The binder covered a mostly helical surface of PhaE, the poly(3-hydroxyalkanoate) polymerase subunit from a Chloroflexota bacterium. Aliphatic and aromatic side chains ran along this surface, interspersed with charged groups and bordered by loop residues. The binder was a 78-residue miniprotein that met it mainly through its second and third helices and the loop between them. All structures and outcomes described here were computed, and none was measured.

The target sequence was: MKNSPDGQAPRDAQIGSDAAAESASERAALESVSTTLLMPGEDPSSPYIRDAEHWITVYSELYNFTVGILNRFRTEMAGLQKPAQEYLQSHDVVVHEEQIQRFAHRLAFWNRRLARLRARSGRAQTPTR

The starting binder sequence was: MKEYYIELAENLKKDAQEVIENSGLDPAVKEAFEKFIDIYIEEFKKWVKTSKSKGKFPAWRALPQFFLSLIQLVKKIS

The predicted pose of the binder on its target:
Amino acid sequence: MKNSPDGQAPRDAQIGSDAAAESASERAALESVSTTLLMPGEDPSSPYIRDAEHWITVYSELYNFTVGILNRFRTEMAGLQKPAQEYLQSHDVVVHEEQIQRFAHRLAFWNRRLARLRARSGRAQTPTR
Amino acid sequence: MKEYYIELAENLKKDAQEVIENSGLDPAVKEAFEKFIDIYIEEFKKWVKTSKSKGKFPAWRALPQFFLSLIQLVKKIS
């Protein structure tokens, strides 16, 4: 009989606590960037496999581009004076890290939806053999 | 249209440079942001030019809006 809860420290609470320790201004800025991450014509309820494949491609390319930009930026930051590094880290880098997380989240959404749409297509298609 | 987005990228670069220049940021921070703008715009233009994406919404069409949002953040916190 297993009735004990897992004694592991909740990771989400730690992450949420860290995010809550960030300034309200930083959170508002990240939410503003997040609202601009929705693409024109993106319909999360689309029933079409091709739409899911399309958005997976779009978000994968945005993710890869943004990671590449951030990597180059971190390399350039290493040559800066400490006050400039700290300023950019707490403003510009955080915004890009949140953009990366947003793209990863949207990519995960469309991958899950693609799997569901493919299961429906296989189920709706009557095997003739 | 790729040519339209290349022209847009140049205009966004100029707008961002003006926002940075008129900010109250420390000169060292201004210089760092200007380097970031150059990198971002350079890589964006390269992506547009070399992209073979088809369909009605290539991924690079989304970046001007993301870039503008970043610049607005600089304005709010400077």
């Amino acid at each position: 009989m297993k009735n004990s809860p897992d004694g592991q420290a909740p990771r989400d609470a730690q992450i949420g606590s860290d995010a809550a320790a960030e300034s309200a201004s930083e959170r508002a800025a990240l939410e503003s960037v997040s609202t601009t991450l929705l693409m024109p014509g993106e319909d999360p309820s689309s029933p079409y496999i091709r739409d899911a494949e399309h958005w997976i491609t779009v978000y994968s390319e945005l993710y890869n581009f943004t990671v590449g930009i951030l990597n180059r930026f971190r390399t350039e930051m290493a040559g800066l004076q400490k006050p400039a590094q700290e300023y950019l880290q707490s403003h510009d880098v955080v915004v890009h890290e949140e953009q990366i997380q947003r793209f990863a989240h949207r990519l995960a959404f469309w991958n899950r939806r693609l799997a569901r749409l493919r299961a429906r297509s296989g189920r709706a298609q009557t095997p003739t053999r | 249209m790729k040519e339209y987005y290349i022209e847009l990228a140049e205009n966004l670069k100029k707008d961002a440079q003006e926002v940075i220049e008129n900010s109250g940021l420390d000169p060292a921070v201004k210089e760092a942001f200007e380097k970031f703008i150059d990198i971002y715009i350079e890589e964006f233009k390269k992506w547009v030019k070399t992209s073979k994406s088809k369909g009605k919404f290539p991924a690079w069409r989304a970046l001007p809006q993301f870039f503008l949002s970043l610049i607005q953040l600089v304005k709010k916190i400077s």

In the starting model, Phe33, Phe36, Tyr40 and Trp47 of the binder's second helix lay along a strip of the target running from Tyr87 and Leu88, past Phe73 and Ile69, to Phe65 and Leu62. The third helix lay alongside, reaching from the target's Val58 to its His91. Each variant was made from the best design so far, called the baseline, and compared with it.

The first change, Glu42Asp in the binder's second helix, was predicted to be neutral. Glutamate had only grazed the target's Arg72, whereas the shorter aspartate formed a salt bridge with it. The neighboring binder residue Glu43 already paired with that arginine, which may explain why another acidic partner added little. The starting design remained the baseline.

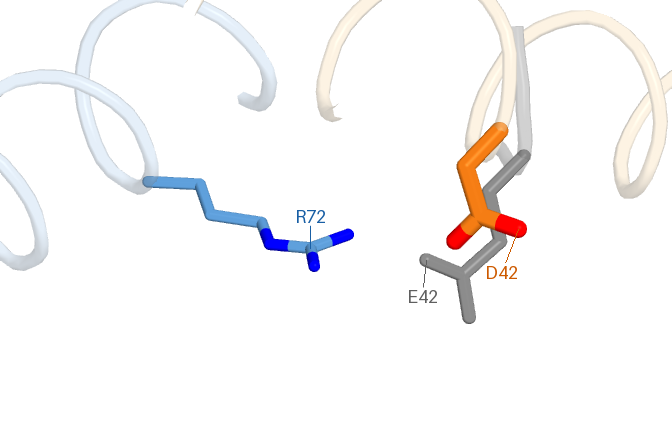
Glu42Asp is shown beside the target's Arg72, with the old side chain in gray, the new one in orange and target residues in blue. In every panel, a dashed line is a polar contact in that particular model; the text follows the consensus of the predictions, so the two can differ.

Glu43Val, one position further along, ranked lower and was discarded. Glutamate had done two jobs, resting against the target's Phe65 and Ile69 while its carboxylate paired with Arg72. Valine kept the nonpolar contacts but had neither the reach nor the charge for the arginine, and that probably contributed to the decline. Elsewhere, the binder's Phe36 traded the target's His96 for Met77, and its Lys35 gained a salt bridge to Glu76, without making up the difference.

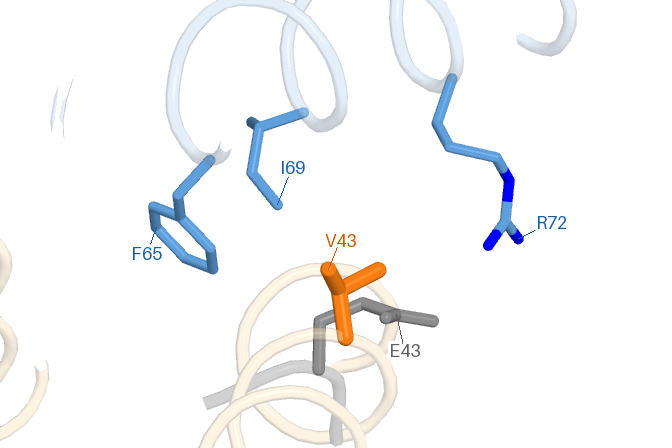
Glu43Val is shown with the target's Phe65, Ile69 and Arg72.

Replacing the binder's Trp47 with phenylalanine was expected to help. Both rings, set late in the second helix, lay against the target's Glu61, Leu62 and Phe65, so the differences appeared around them. In the following loop, Ser51 and the backbone of Lys52 gained hydrogen bonds to the target's Glu61. Less favorably, the binder's Lys46 came near the like-charged Arg72, and its Leu63 lost touch with Leu62. A plausible reading was that the smaller ring still covered the hydrophobic patch while letting the loop settle against Glu61. Trp47Phe was carried forward in a new baseline.

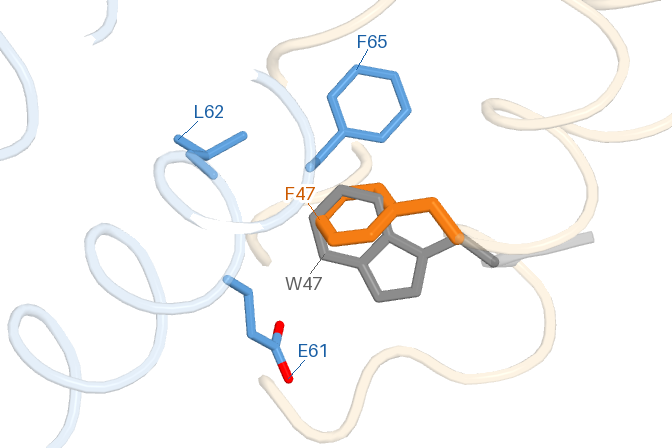
Trp47Phe is shown with the target's Glu61, Leu62 and Phe65.

Ile77Leu, near the end of the binder's third helix, left the ranking essentially unchanged. Isoleucine and leucine each rested on the target's Tyr87 and His91. The two are equal in size and differ in where they branch, a distinction to which this edge of the interface seemed indifferent. Isoleucine was retained.

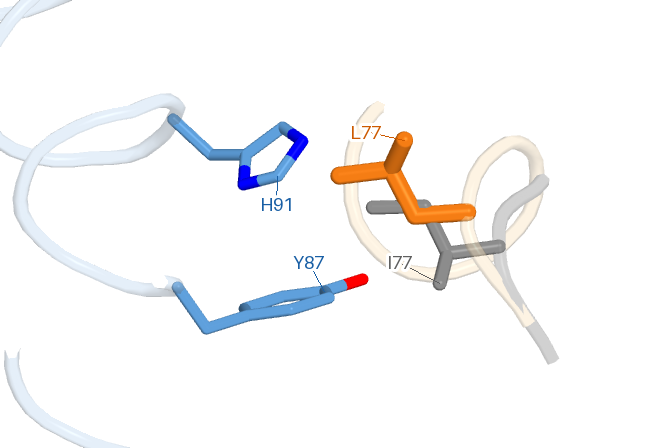
Ile77Leu is shown with the target's Tyr87 and His91.

In the loop before the binder's third helix, Phe57Ala was predicted to be neutral. Phenylalanine had touched the target's Met39, Pro40 and Trp55, and its backbone had formed a hydrogen bond with His54. Alanine gave up Met39 and Pro40 but kept Trp55 and the hydrogen bond, while the binder's Ala62 lost contact with the target's Leu62. That a whole ring could go at no clear cost suggested that the backbone mattered more here than side-chain bulk. The baseline stayed as it was.

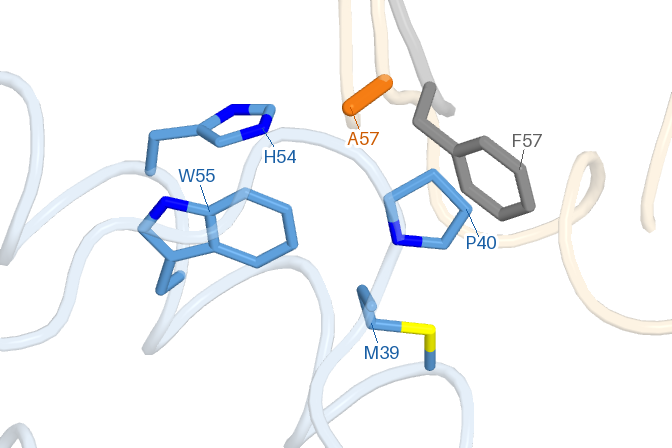
Phe57Ala is shown with the target's Met39, Pro40, His54 and Trp55.

A charge reversal in the binder's second helix, Lys35Glu, ranked about level with the baseline and was not adopted. Lysine had made only glancing contact with the target's Glu76 and Leu80. The new glutamate placed a negative charge near Glu76, which would ordinarily be unfavorable, and the binder's Leu63 regained the target's Leu62. Water can screen charges at the rim of an interface, and may have softened the repulsion here.

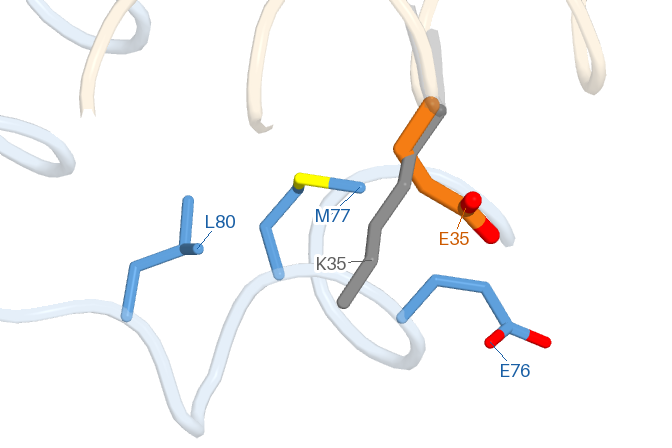
Lys35Glu is shown with the target's Glu76, Met77 and Leu80.

The loop variant Phe57Met was expected neither to help nor to hurt. Methionine reproduced the ring's contacts with the target's Met39, Pro40 and Trp55 and preserved the backbone hydrogen bond to His54. The binder's Leu63 again picked up the target's Leu62. A flexible nonpolar chain thus appeared to be an adequate substitute for the ring, but it offered no advantage, and phenylalanine stayed.

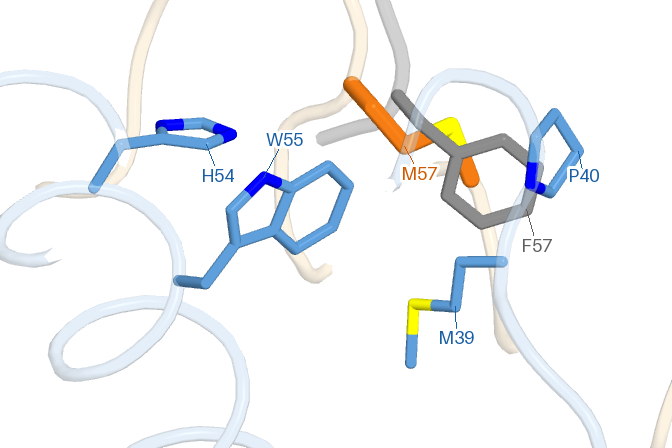
Phe57Met is shown with the target's Met39, Pro40, His54 and Trp55.

Ala32Leu, in the binder's second helix, was predicted to be deleterious. Alanine had fitted against the target's Leu80 and Leu88, and leucine touched the same pair. However, the binder's Leu25 lost the target's Tyr87, and its Val29 lost both Ala84 and Tyr87. New contacts further along, from Phe36 to the target's Met77 and from Tyr40 to Phe73, did not compensate. The larger side chain probably acted as a wedge that lifted the start of the helix away, and the change was dropped.

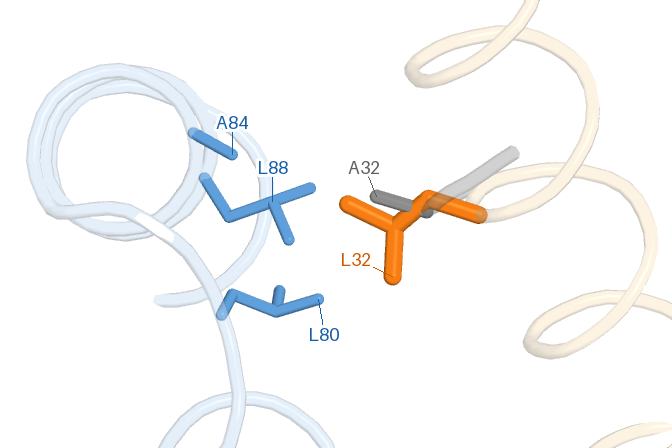
Ala32Leu is shown with the target's Leu80, Ala84 and Leu88.

With Leu73Glu in its third helix, the binder ranked higher. Leucine had by then only brushed the target's Val95, and glutamate made no lasting contact with the target at all. The rest of the helix adjusted: Phe66 gained the target's Val95 and His96, Leu63 regained Leu62, and Leu70 lost His96. Exchanging a little-used hydrophobic group for one that is comfortable in water may have allowed the helix to seat better, although the contacts did not establish a cause. Leu73Glu joined Trp47Phe in the baseline.

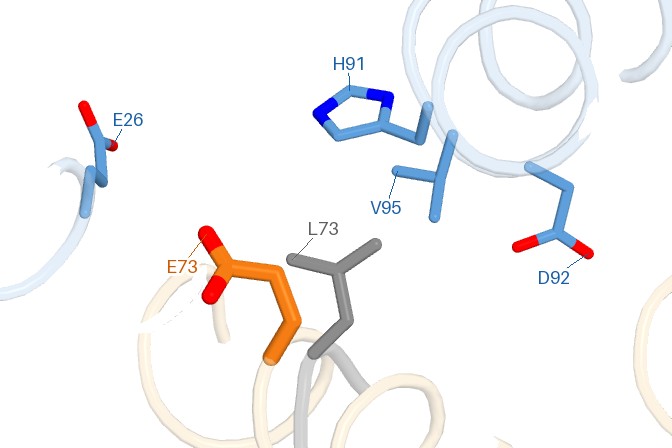
Leu73Glu is shown with the target's Glu26, His91, Asp92 and Val95.

Glu43Asp, which shortened an acidic side chain of the second helix by one methylene group, was expected to hurt. Like glutamate, aspartate touched the target's Phe65, Ile69 and Arg72 and formed the salt bridge, so its own contacts did not explain the result. Elsewhere, the binder's Phe66 lost the target's Val95, while Phe36 gained Ile69 and Leu70 regained His96. The shorter chain may have reached the arginine only at some cost to the overall fit, and aspartate is also a poorer helix former. Taken with the valine variant, this suggested that length mattered as well as charge. Glutamate was kept.

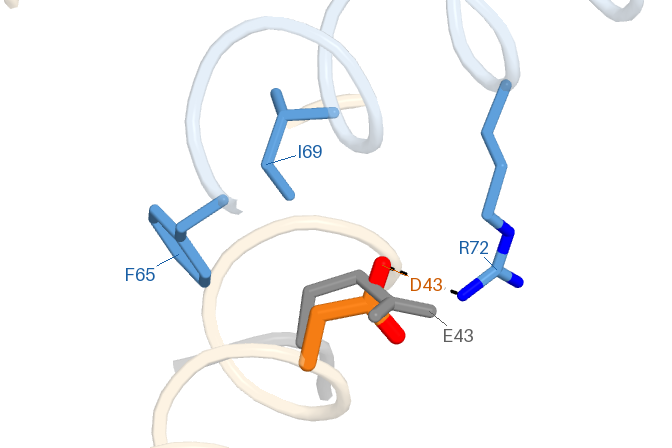
Glu43Asp is shown with the target's Phe65, Ile69 and Arg72.

Ile77Leu was tried again on the updated baseline and was predicted to be neutral. This time leucine kept the target's His91 but lost Tyr87, while the binder's Phe36 gained a contact with Asp92. The end of the third helix apparently tolerated small differences in packing, and there was no gain to carry forward.

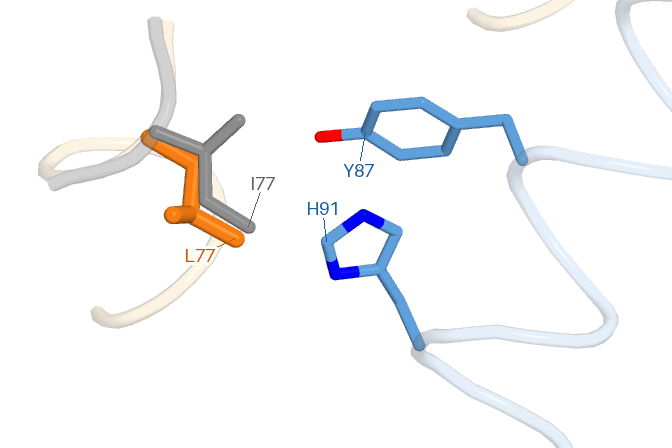
Ile77Leu is shown on the updated baseline with the target's Tyr87 and His91.

The variant Glu43Pro ranked far lower and was rejected. Of glutamate's partners on the target, proline retained only Ile69, giving up Phe65 and Arg72. The disturbance spread along the binder: Glu42 lost the salt bridge it made to Arg72 in this baseline, Lys46 moved away from that arginine, and Phe47 lost the target's Leu62. Proline lacks the amide hydrogen needed for regular helical bonding, so it probably distorted the second helix as well as removing a useful side chain.

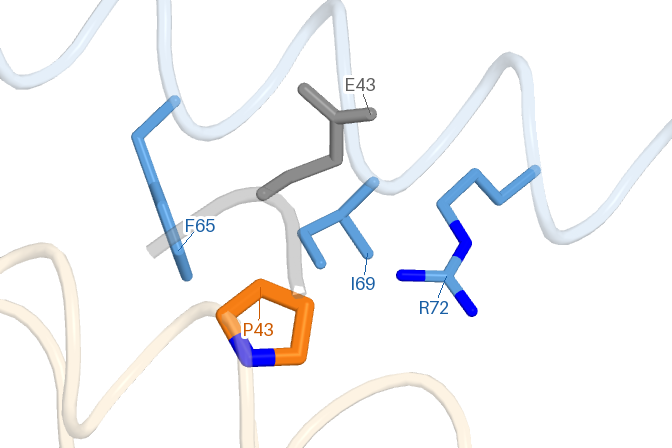
Glu43Pro is shown with the target's Phe65, Ile69 and Arg72.

Back in the binder's loop, Phe57Leu was predicted to be deleterious and was not kept. Leucine touched the target's Pro40 and Trp55 but lost Met39 and the backbone hydrogen bond to His54. The binder's Ala62 also lost the target's Leu62, while Leu70 gained His96. Alanine at position 57 had shed the same Met39 and Leu62 contacts without penalty, but both it and methionine had kept the hydrogen bond. Losing that bond was therefore the likelier cause, with the caution that those variants had been made on an earlier baseline.

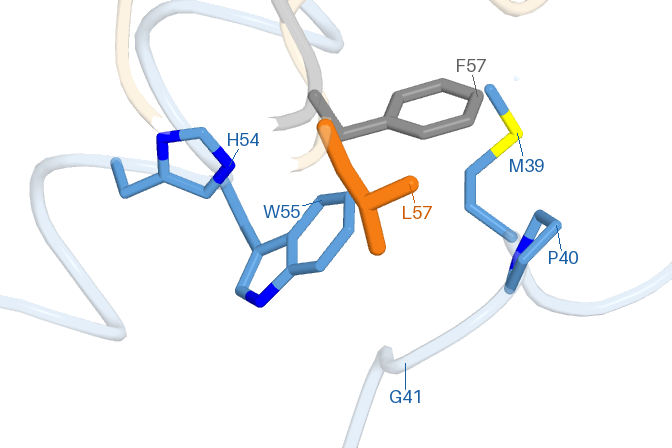
Phe57Leu is shown with the target's Met39, Pro40, Gly41, His54 and Trp55.

Ala59Val, at the start of the binder's third helix, was expected to hurt greatly. Valine met the same target residues as alanine, Val58 and Leu62, but its neighbors fared worse. The binder's Phe47 and Ala62 both lost the target's Leu62, and the backbone of Phe57 lost its hydrogen bond to His54. The site seemed too tight for a branched side chain, whose added methyl groups probably pushed the surrounding binder off the surface. Alanine remained in place.

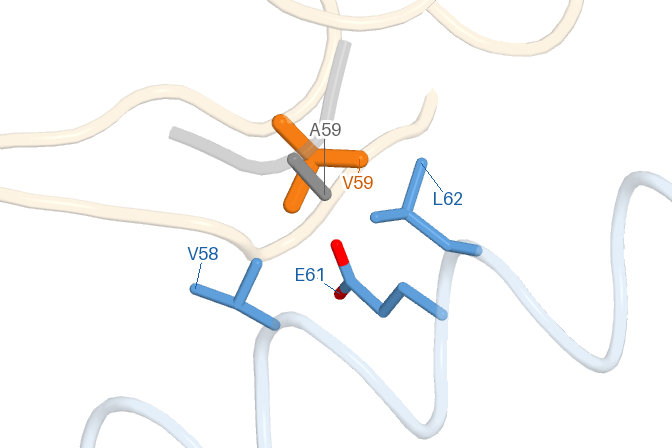
Ala59Val is shown with the target's Val58, Glu61 and Leu62.

Near the binder's C terminus, Lys76Tyr ranked about the same as the baseline. Neither lysine nor tyrosine held a consistent contact with the target. An aromatic ring presumably had little to offer without a surface to rest on, and the change was set aside.

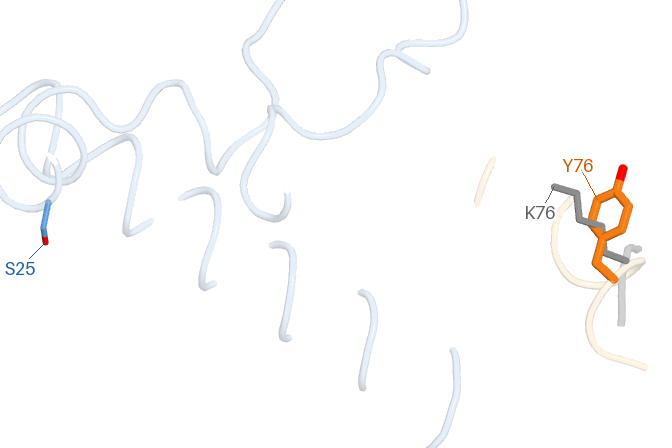
Lys76Tyr is shown with the target's Ser25.

Lys54Ser, in the binder's loop between the second and third helices, was predicted to be neutral. Both side chains made only marginal contact with the target's His54, so the length and charge of lysine appeared to contribute little to the interface. The baseline was unchanged.

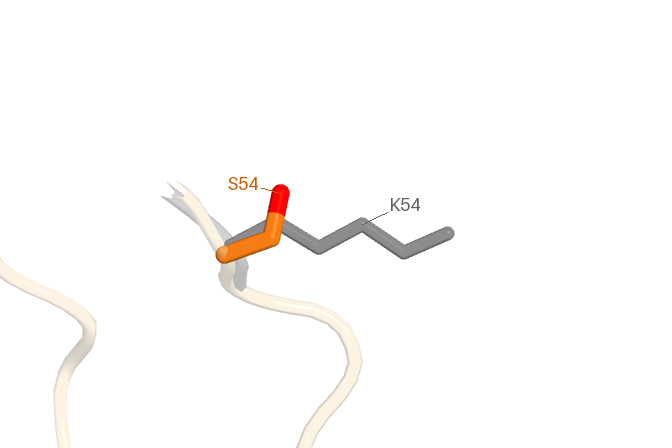
Lys54Ser is shown with no target residue close enough to be drawn.

The best design overall carried Trp47Phe and Leu73Glu. It ranked far higher than the starting design, and its interface was predicted with confidence.

Its sequence was: MKEYYIELAENLKKDAQEVIENSGLDPAVKEAFEKFIDIYIEEFKKFVKTSKSKGKFPAWRALPQFFLSLIQEVKKIS

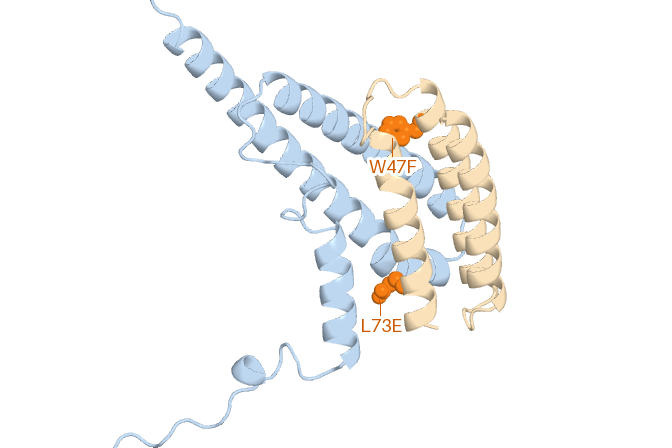
The final complex is shown with the target in pale blue, the binder in pale orange and the side chains that differ from the start as orange spheres.

For this surface of PhaE, the predictions favored a continuous hydrophobic face secured by a few well-placed polar interactions. In the final model, the binder's Leu25, Val29 and Phe33 covered the region around the target's Tyr87, Phe36 and Tyr40 lay over Phe73, Ile69 and Phe65, and Leu63, Phe66 and Leu70 spanned Leu62 to Val95. These binder positions were never varied, so their importance rested on contacts alone. Among those tested, position 43 favored glutamate, long enough to lie across the target's Phe65 and Ile69 and pair with Arg72. Position 47 favored phenylalanine over tryptophan, accompanied by hydrogen bonds from the binder's loop to the target's Glu61. Positions 32 and 59 favored the small side chain of alanine, and position 73, largely out of contact, favored glutamate over leucine. Position 57 accepted phenylalanine, methionine or alanine, each of which preserved the backbone hydrogen bond to the target's His54, while the substitutions at 35, 42, 54, 76 and 77 made little difference. The changes to avoid, by these predictions, were added bulk at 32 or 59, leucine at 57, and a shorter or uncharged residue at 43, above all proline.